# Design review: a minibinder against a DUF2508 protein

The target was a DUF2508 domain-containing protein from Oscillospiraceae.

Target sequence: MKEAFGPADNIADGKMYLRLAADMDNRIAELRDRFNSTGDMQFYYKIQELKKIRREHRDTAALLLRRGELREREKAGKGEHCR

Starting binder sequence: SEEDELEELEEELEELEEELEELEEEVLDSYDMIKDFVEAREEEAKENGDPEEDVKRTREILKMMFRDFPELMREREEVERRLERLEKELRRLR

The two are predicted to dock like this:
Amino acid sequence: MKEAFGPADNIADGKMYLRLAADMDNRIAELRDRFNSTGDMQFYYKIQELKKIRREHRDTAALLLRRGELREREKAGKGEHCR
Amino acid sequence: SEEDELEELEEELEELEEELEELEEEVLDSYDMIKDFVEAREEEAKENGDPEEDVKRTREILKMMFRDFPELMREREEVERRLERLEKELRRLR
């Protein structure tokens, strides 16, 4: 049986979540312009919703990147800690 | 082992520090959003034929936006308290 996720898979998935969060930045900027020009609260509420999704993506990315980095260090770190 | 326990606590410390940084960024972003909105409505009011109605509407919207800000501040304060407790625990173990 083959592992579904190695350390490199964690890092790749983490980078994917960072891209998703960056996409949210663009959407939020467009909605802010509409909110500022119209005063329509539907844009404000959508901005708050997208900020929550962006935070979730950033949190997931941080978890995956840290896990991947730790696992990479564990696989290779014995050579650097030779006694 | 003591080293494994310390590593777990240091990992938790890093996670809380990141959470605090994210919350601080959200506080600044919320402030910037309010500032940008007020500036945009001030420019719109110069062009409108009923600036009194624009001011009234802007105040109602700011009231709603300011309701979200205290909750965000409470979240930041809670993470700060958790961070302080963890830092004390790390000093005790070392």

All structures and effects on binding were computed rather than measured, and they may be mistaken.

## The surface around target Phe35 and Tyr44

Relative to the starting binder, the first incumbent, the mutant E11A/E26L/F37V greatly weakened the predicted association. Binder Glu11 had only grazed target Leu70, but Glu26 had formed a salt bridge with target Arg55, and Phe37 had rested against target Phe35 and Gly39. The mutant could not be placed reliably on the target. Losing the charge pair or shrinking the aromatic ring to a valine could each have been responsible.

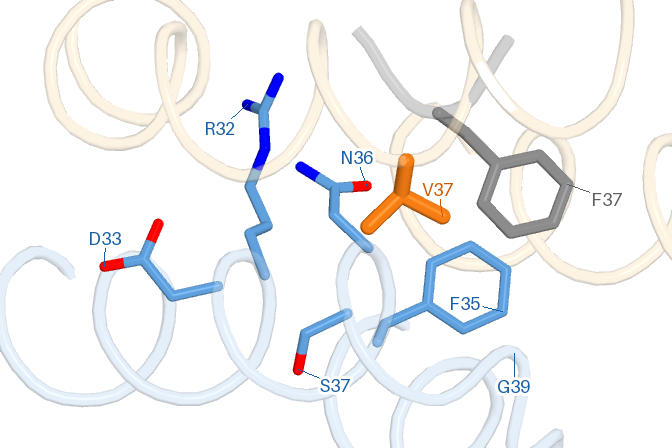
F37V near target Phe35 and Gly39, with the mutant laid onto the earlier pose, the old side chain gray, the new one orange and target residues blue. Dashes in these pictures mark polar contacts in a single prediction; the description keeps to bonds found in a majority of the models.

When L72D was introduced, the predicted verdict for binding was severe impairment. Binder Leu72, on helix 2, had made no lasting target contact, yet the mutant had no dependable pose. The contacts did not explain this, although a charge in place of leucine may have disturbed the binder's own packing.

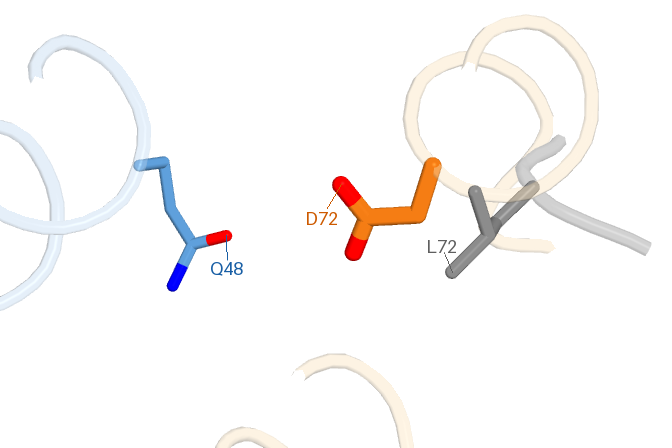
L72D, shown with target Gln48.

When it came to M33A, modelled binding got far worse. Binder Met33 had lain against target Arg32, Tyr44 and Ile47, and with alanine no convincing complex emerged. This lone mutation suggested that the patch needed a long nonpolar side chain, whose space a methyl group could not fill.

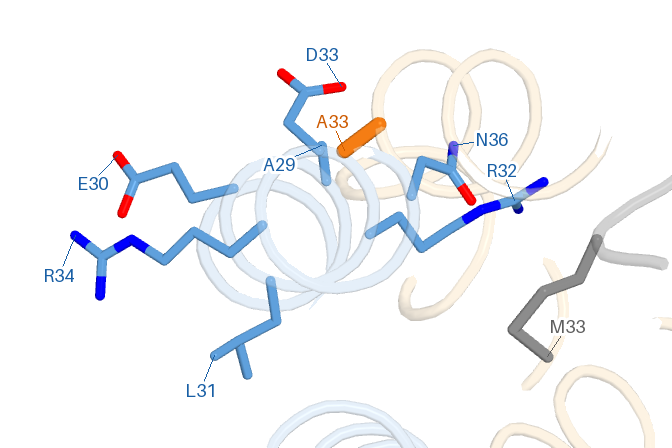
M33A laid onto the earlier pose, with target residues including Leu31, Arg32 and Asn36.

For E18D/E26Q/D36Q, the computed call was far worse. The three original binder residues had formed salt bridges with target Arg66, Arg55 and Arg32, respectively, and the mutant's placement was uncertain. Shortening one acid and neutralizing two probably eroded the charge match with these arginines.

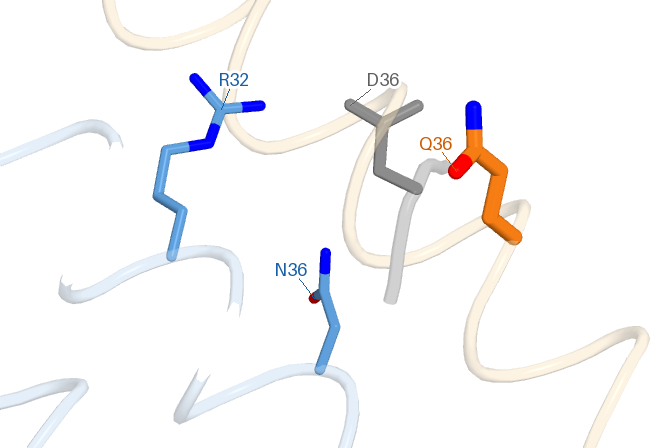
D36Q laid onto the earlier pose, beside target Arg32 and Asn36.

Under S30Q/R41I/D68L, expected affinity moved sharply downward. Binder Ser30 had only brushed target Lys51, whereas Arg41 had hydrogen-bonded to the backbone of target Asn36 and Ser37, and Asp68 to target Tyr44. No reliable pose remained. Isoleucine and leucine side chains cannot form those bonds, a plausible cause, though no mutation was tested separately.

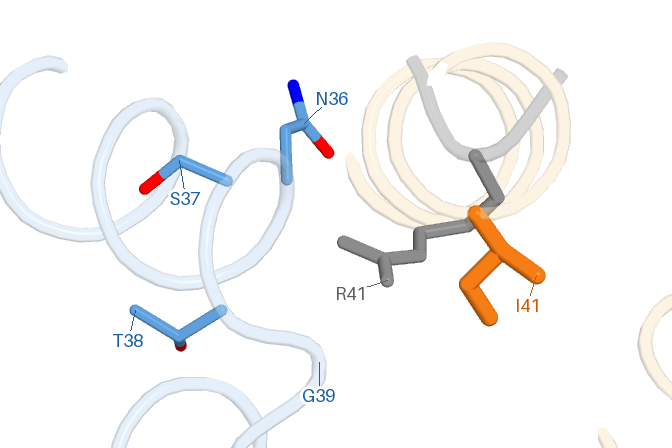
R41I laid onto the earlier pose, beside target Asn36, Ser37, Thr38 and Gly39.

## Helix 1 opposite target Arg66 and Gly39

Relative to the incumbent, still the starting binder, E18D left the predicted association about the same and was not kept. The shorter acid lost the salt bridge to target Arg66. Elsewhere, binder Asp32 gained a backbone hydrogen bond with target Arg32, and binder Arg57 settled against target Gly39. That bridge therefore looked dispensable, which pointed to E26Q, D36Q or the combination as the problem in the earlier mutant.

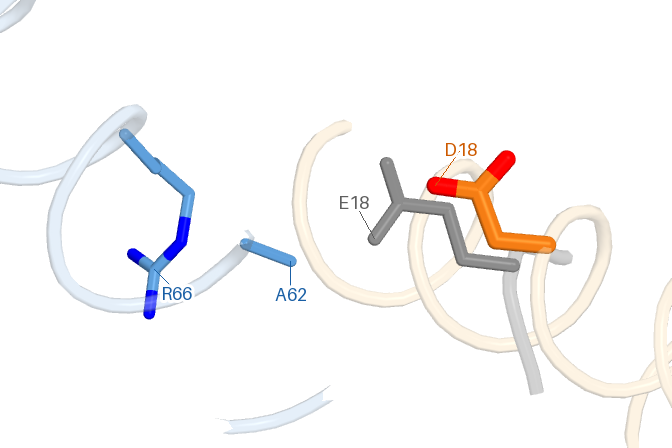
E18D, shown with target Ala62 and Arg66.

With E18D/F37L/R41E introduced, the modelled verdict was heavy impairment. No trustworthy pose was found to preserve the contacts of binder Phe37 with target Phe35 and Gly39, or of binder Arg41 with the target backbone. Since E18D alone had been tolerated, suspicion fell on its companions: leucine lacks the broad ring, and glutamate cannot donate hydrogen bonds as arginine does.

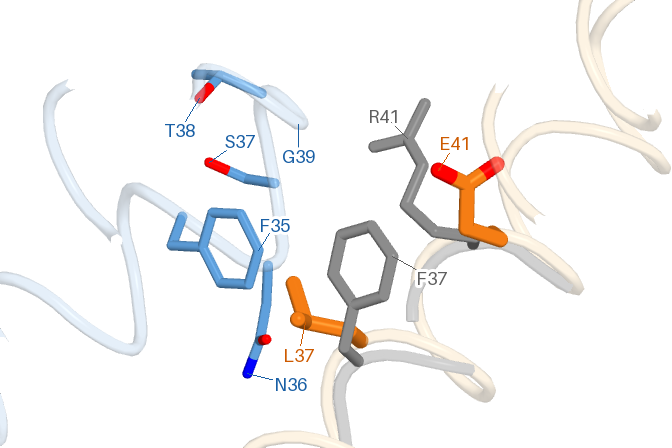
R41E and F37L laid onto the earlier pose, with target Phe35 through Gly39.

As for E26W/F37Y/D68V, predicted binding got much worse. The mutations removed the acids that had paired with target Arg55 and Tyr44, and added a hydroxyl to the ring lying on target Phe35 and Gly39. The mutant had no well-defined placement, so lost polar bonds could not be distinguished from crowding by larger rings.

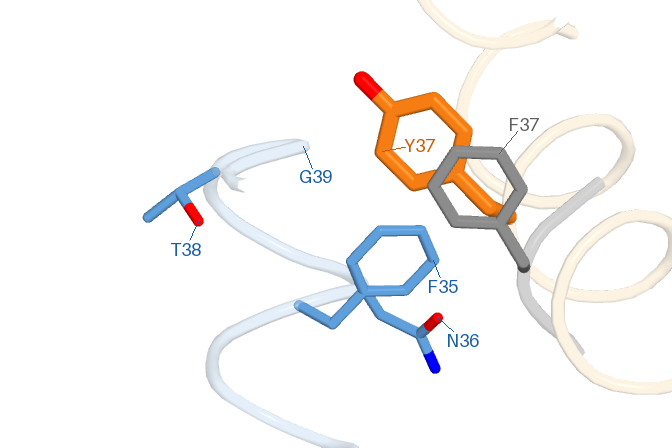
F37Y, shown with target Phe35, Asn36, Thr38 and Gly39.

## Helix 1 opposite target Asp59 and Arg32

On E14T/E22Q/F66Y, the computed call was better, and this mutant became the incumbent. Binder Glu22 had sat close to the like charge of target Asp59, whereas Gln22 hydrogen-bonded to that aspartate and leaned on target Arg58. Binder position 14 gave up a glancing contact with target Arg66, and binder position 66 had no stable target contact before or after. Turning repulsion into a hydrogen bond was the likeliest explanation, although E22Q was never isolated.

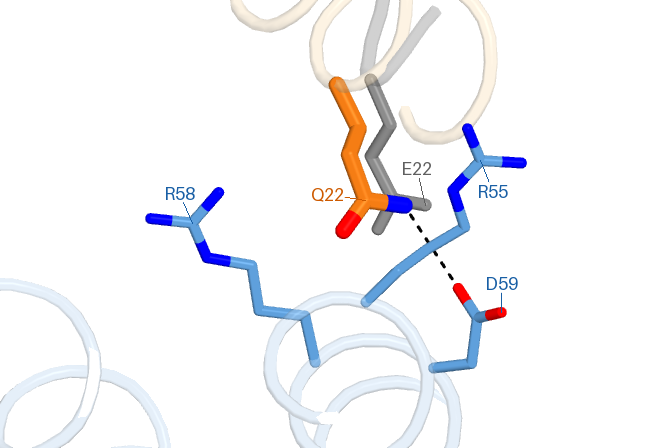
E22Q, shown with target Arg55, Arg58 and Asp59.

Under E10G/E15L/E19Q, predicted affinity moved upward, and all three mutations were carried forward. In the incumbent, binder Glu15 had formed a salt bridge with target Arg66; Leu15 instead nestled against target Ala62, Leu63 and Arg66. Binder Glu19 had by then lost its starting bridge to target Arg55, and Gln19 lightly touched target Asp59. Binder position 10 stayed out of contact, while Leu23 regained its packing against target Arg55. Nonpolar packing and less negative charge near target Asp59 may both have helped.

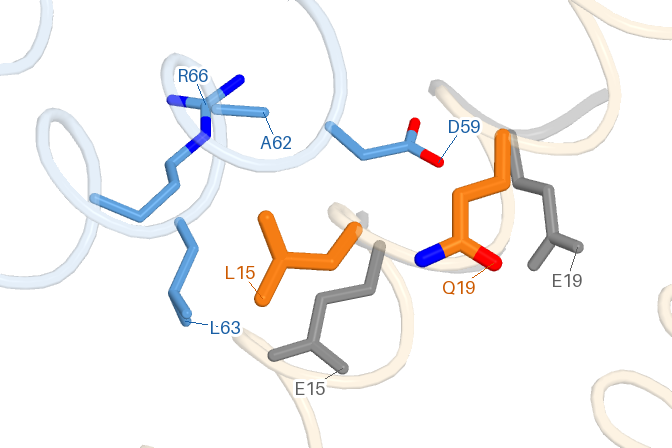
E15L and E19Q, shown with target Asp59, Ala62, Leu63 and Arg66.

Relative to that incumbent, D32E strengthened the modelled association and was adopted. Binder Asp32 had scarcely reached target Arg32, while Glu32 made a backbone hydrogen bond with it. Farther along the helix, binder Glu11 gained a salt bridge to target Arg67, Glu18 met target Ala62, and Leu15 shifted from target Ala62 to Asp59. Binder Leu23 lost its contact with target Arg55. The benefit may thus have come partly from a small resettling of the helix.

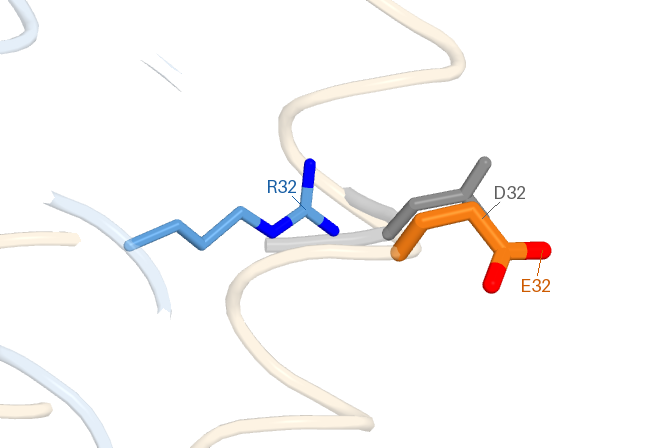
D32E, shown with target Arg32.

## Both helices across the target face

When L72D was introduced into this newer incumbent, the predicted verdict was again severe impairment. Binder Leu72 had only skimmed target Arg55, and Asp72 held no steady contact. Distant contacts also vanished, those of binder Glu11, Leu15 and Glu18 with target Arg67, Asp59 and Ala62, respectively. The same result in two backgrounds suggested that this leucine supported the binder's shape.

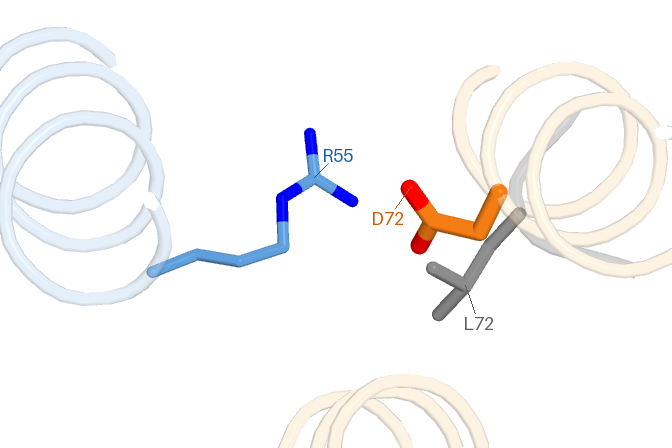
L72D, shown with target Arg55.

When it came to E18K/A40Y/D68Q, computed binding stayed roughly where it was, and the incumbent was retained. Binder Lys18 traded packing on target Ala62 for faint contacts, and Tyr40 reached target Ser37 as well as Asn36. Binder Gln68 lacked the old hydrogen bond to target Tyr44 but lay against both that ring and target Tyr45. Elsewhere, some packing was gained, including binder Leu23 on target Arg55, while backbone hydrogen bonds with target Arg32 and Asn36 were lost. Gains and losses apparently cancelled.

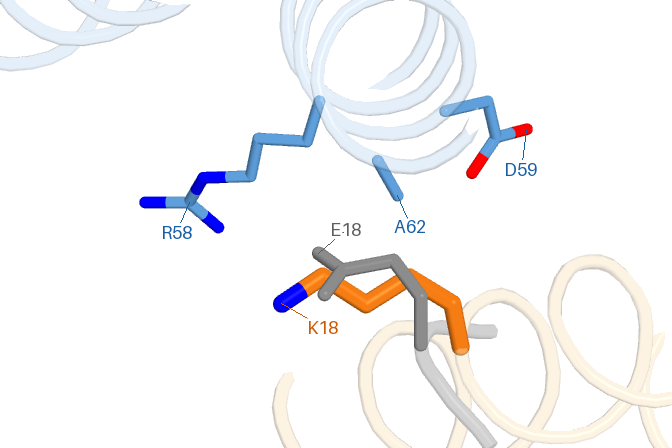
E18K, shown with target Arg58, Asp59 and Ala62.

For L15Y, the predicted call was far worse. Binder Leu15 had fitted against target Asp59 and Leu63, but Tyr15 found no lasting partner. Binder Thr14 and Glu18 came away from target Arg66 and Ala62, and binder Glu11 switched its salt bridge from target Arg67 to Arg73. The ring was probably too bulky for the site and displaced this end of the helix.

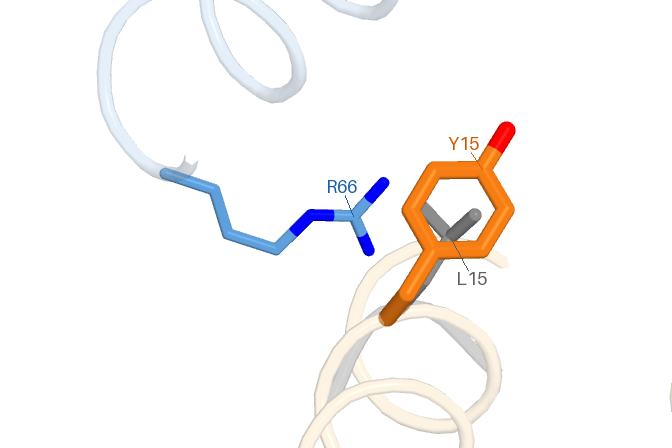
L15Y beside target Arg66, with the old binder laid onto the new pose.

Under E5Q/D36N/F37Y, expected affinity fell steeply. Binder position 5 was out of contact in both forms. Binder Asn36 lost the salt bridge to target Arg32, and Tyr37 kept target Phe35 but lost Gly39. Contacts shifted along helix 1 as well, breaking the bridge from binder Glu11 to target Arg67. The missing charge and the added hydroxyl were both plausible causes.

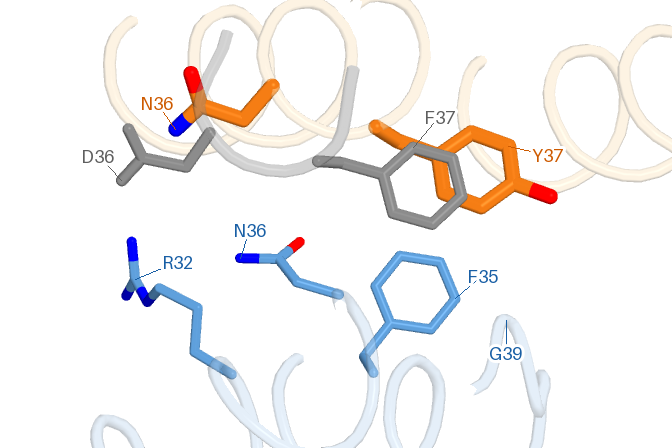
F37Y and D36N, shown with target Arg32, Phe35, Asn36 and Gly39.

Relative to the incumbent, E18P/Q19D/I61L greatly weakened the predicted association. Binder Pro18 lost the contact with target Ala62 and may have distorted the helix. Binder Gln19 had by then been hydrogen-bonding to target Asp59, and Asp19 put a like charge there instead. Binder Leu61 kept target Phe35 and Met41 but no longer reached Gly39, and the backbone bond between binder Glu32 and target Arg32 disappeared. Any of the three mutations could have contributed.

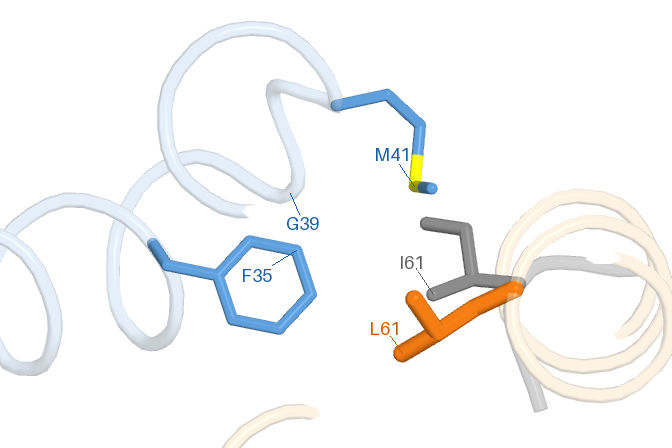
I61L, shown with target Phe35, Gly39 and Met41.

## The whole interface

The best design was the incumbent established by D32E, which also carried E10G, E14T, E15L, E19Q, E22Q and F66Y. It was predicted to bind far better than the starting binder, with a confidently modelled interface.

Final sequence: SEEDELEELGEELTLLEEQLEQLEEEVLDSYEMIKDFVEAREEEAKENGDPEEDVKRTREILKMMYRDFPELMREREEVERRLERLEKELRRLR

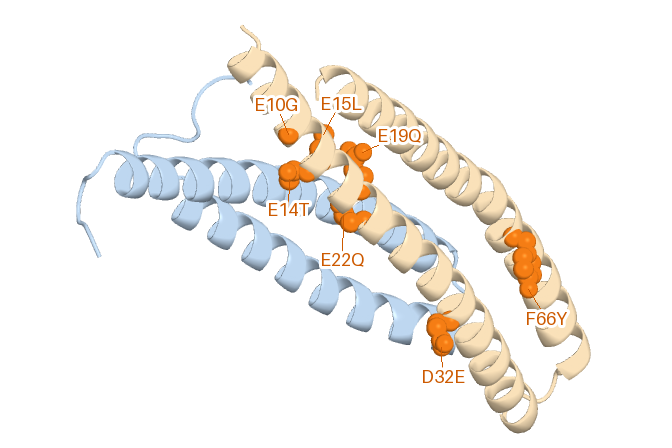
The final complex, with the target pale blue, the binder pale orange and side chains that differ from the start as orange spheres.

The predictions favored a nonpolar center, with binder Met33, Phe37, Ile61, Met64 and Met65 covering target Phe35, Gly39, Met41, Tyr44 and Ile47, and a second foothold from binder Leu15 against target Leu63. Single mutations supported a long side chain at binder position 33, leucine over tyrosine at 15, and glutamate over aspartate at 32. Every mutant that replaced binder Phe37 fared far worse, though each carried other mutations.

Around that center, the models favored acids at binder positions 26 and 36 facing target Arg55 and Arg32, a hydrogen-bond donor such as arginine at 41, and neutral amides at 19 and 22 beside target Asp59. These preferences were all inferred from combined mutations. Binder positions 18, 40 and 68 tolerated some substitution.

The predictions argued against acids near target Asp59, aspartate in place of binder Leu72 despite its minimal target contact, and, less certainly, proline within helix 1.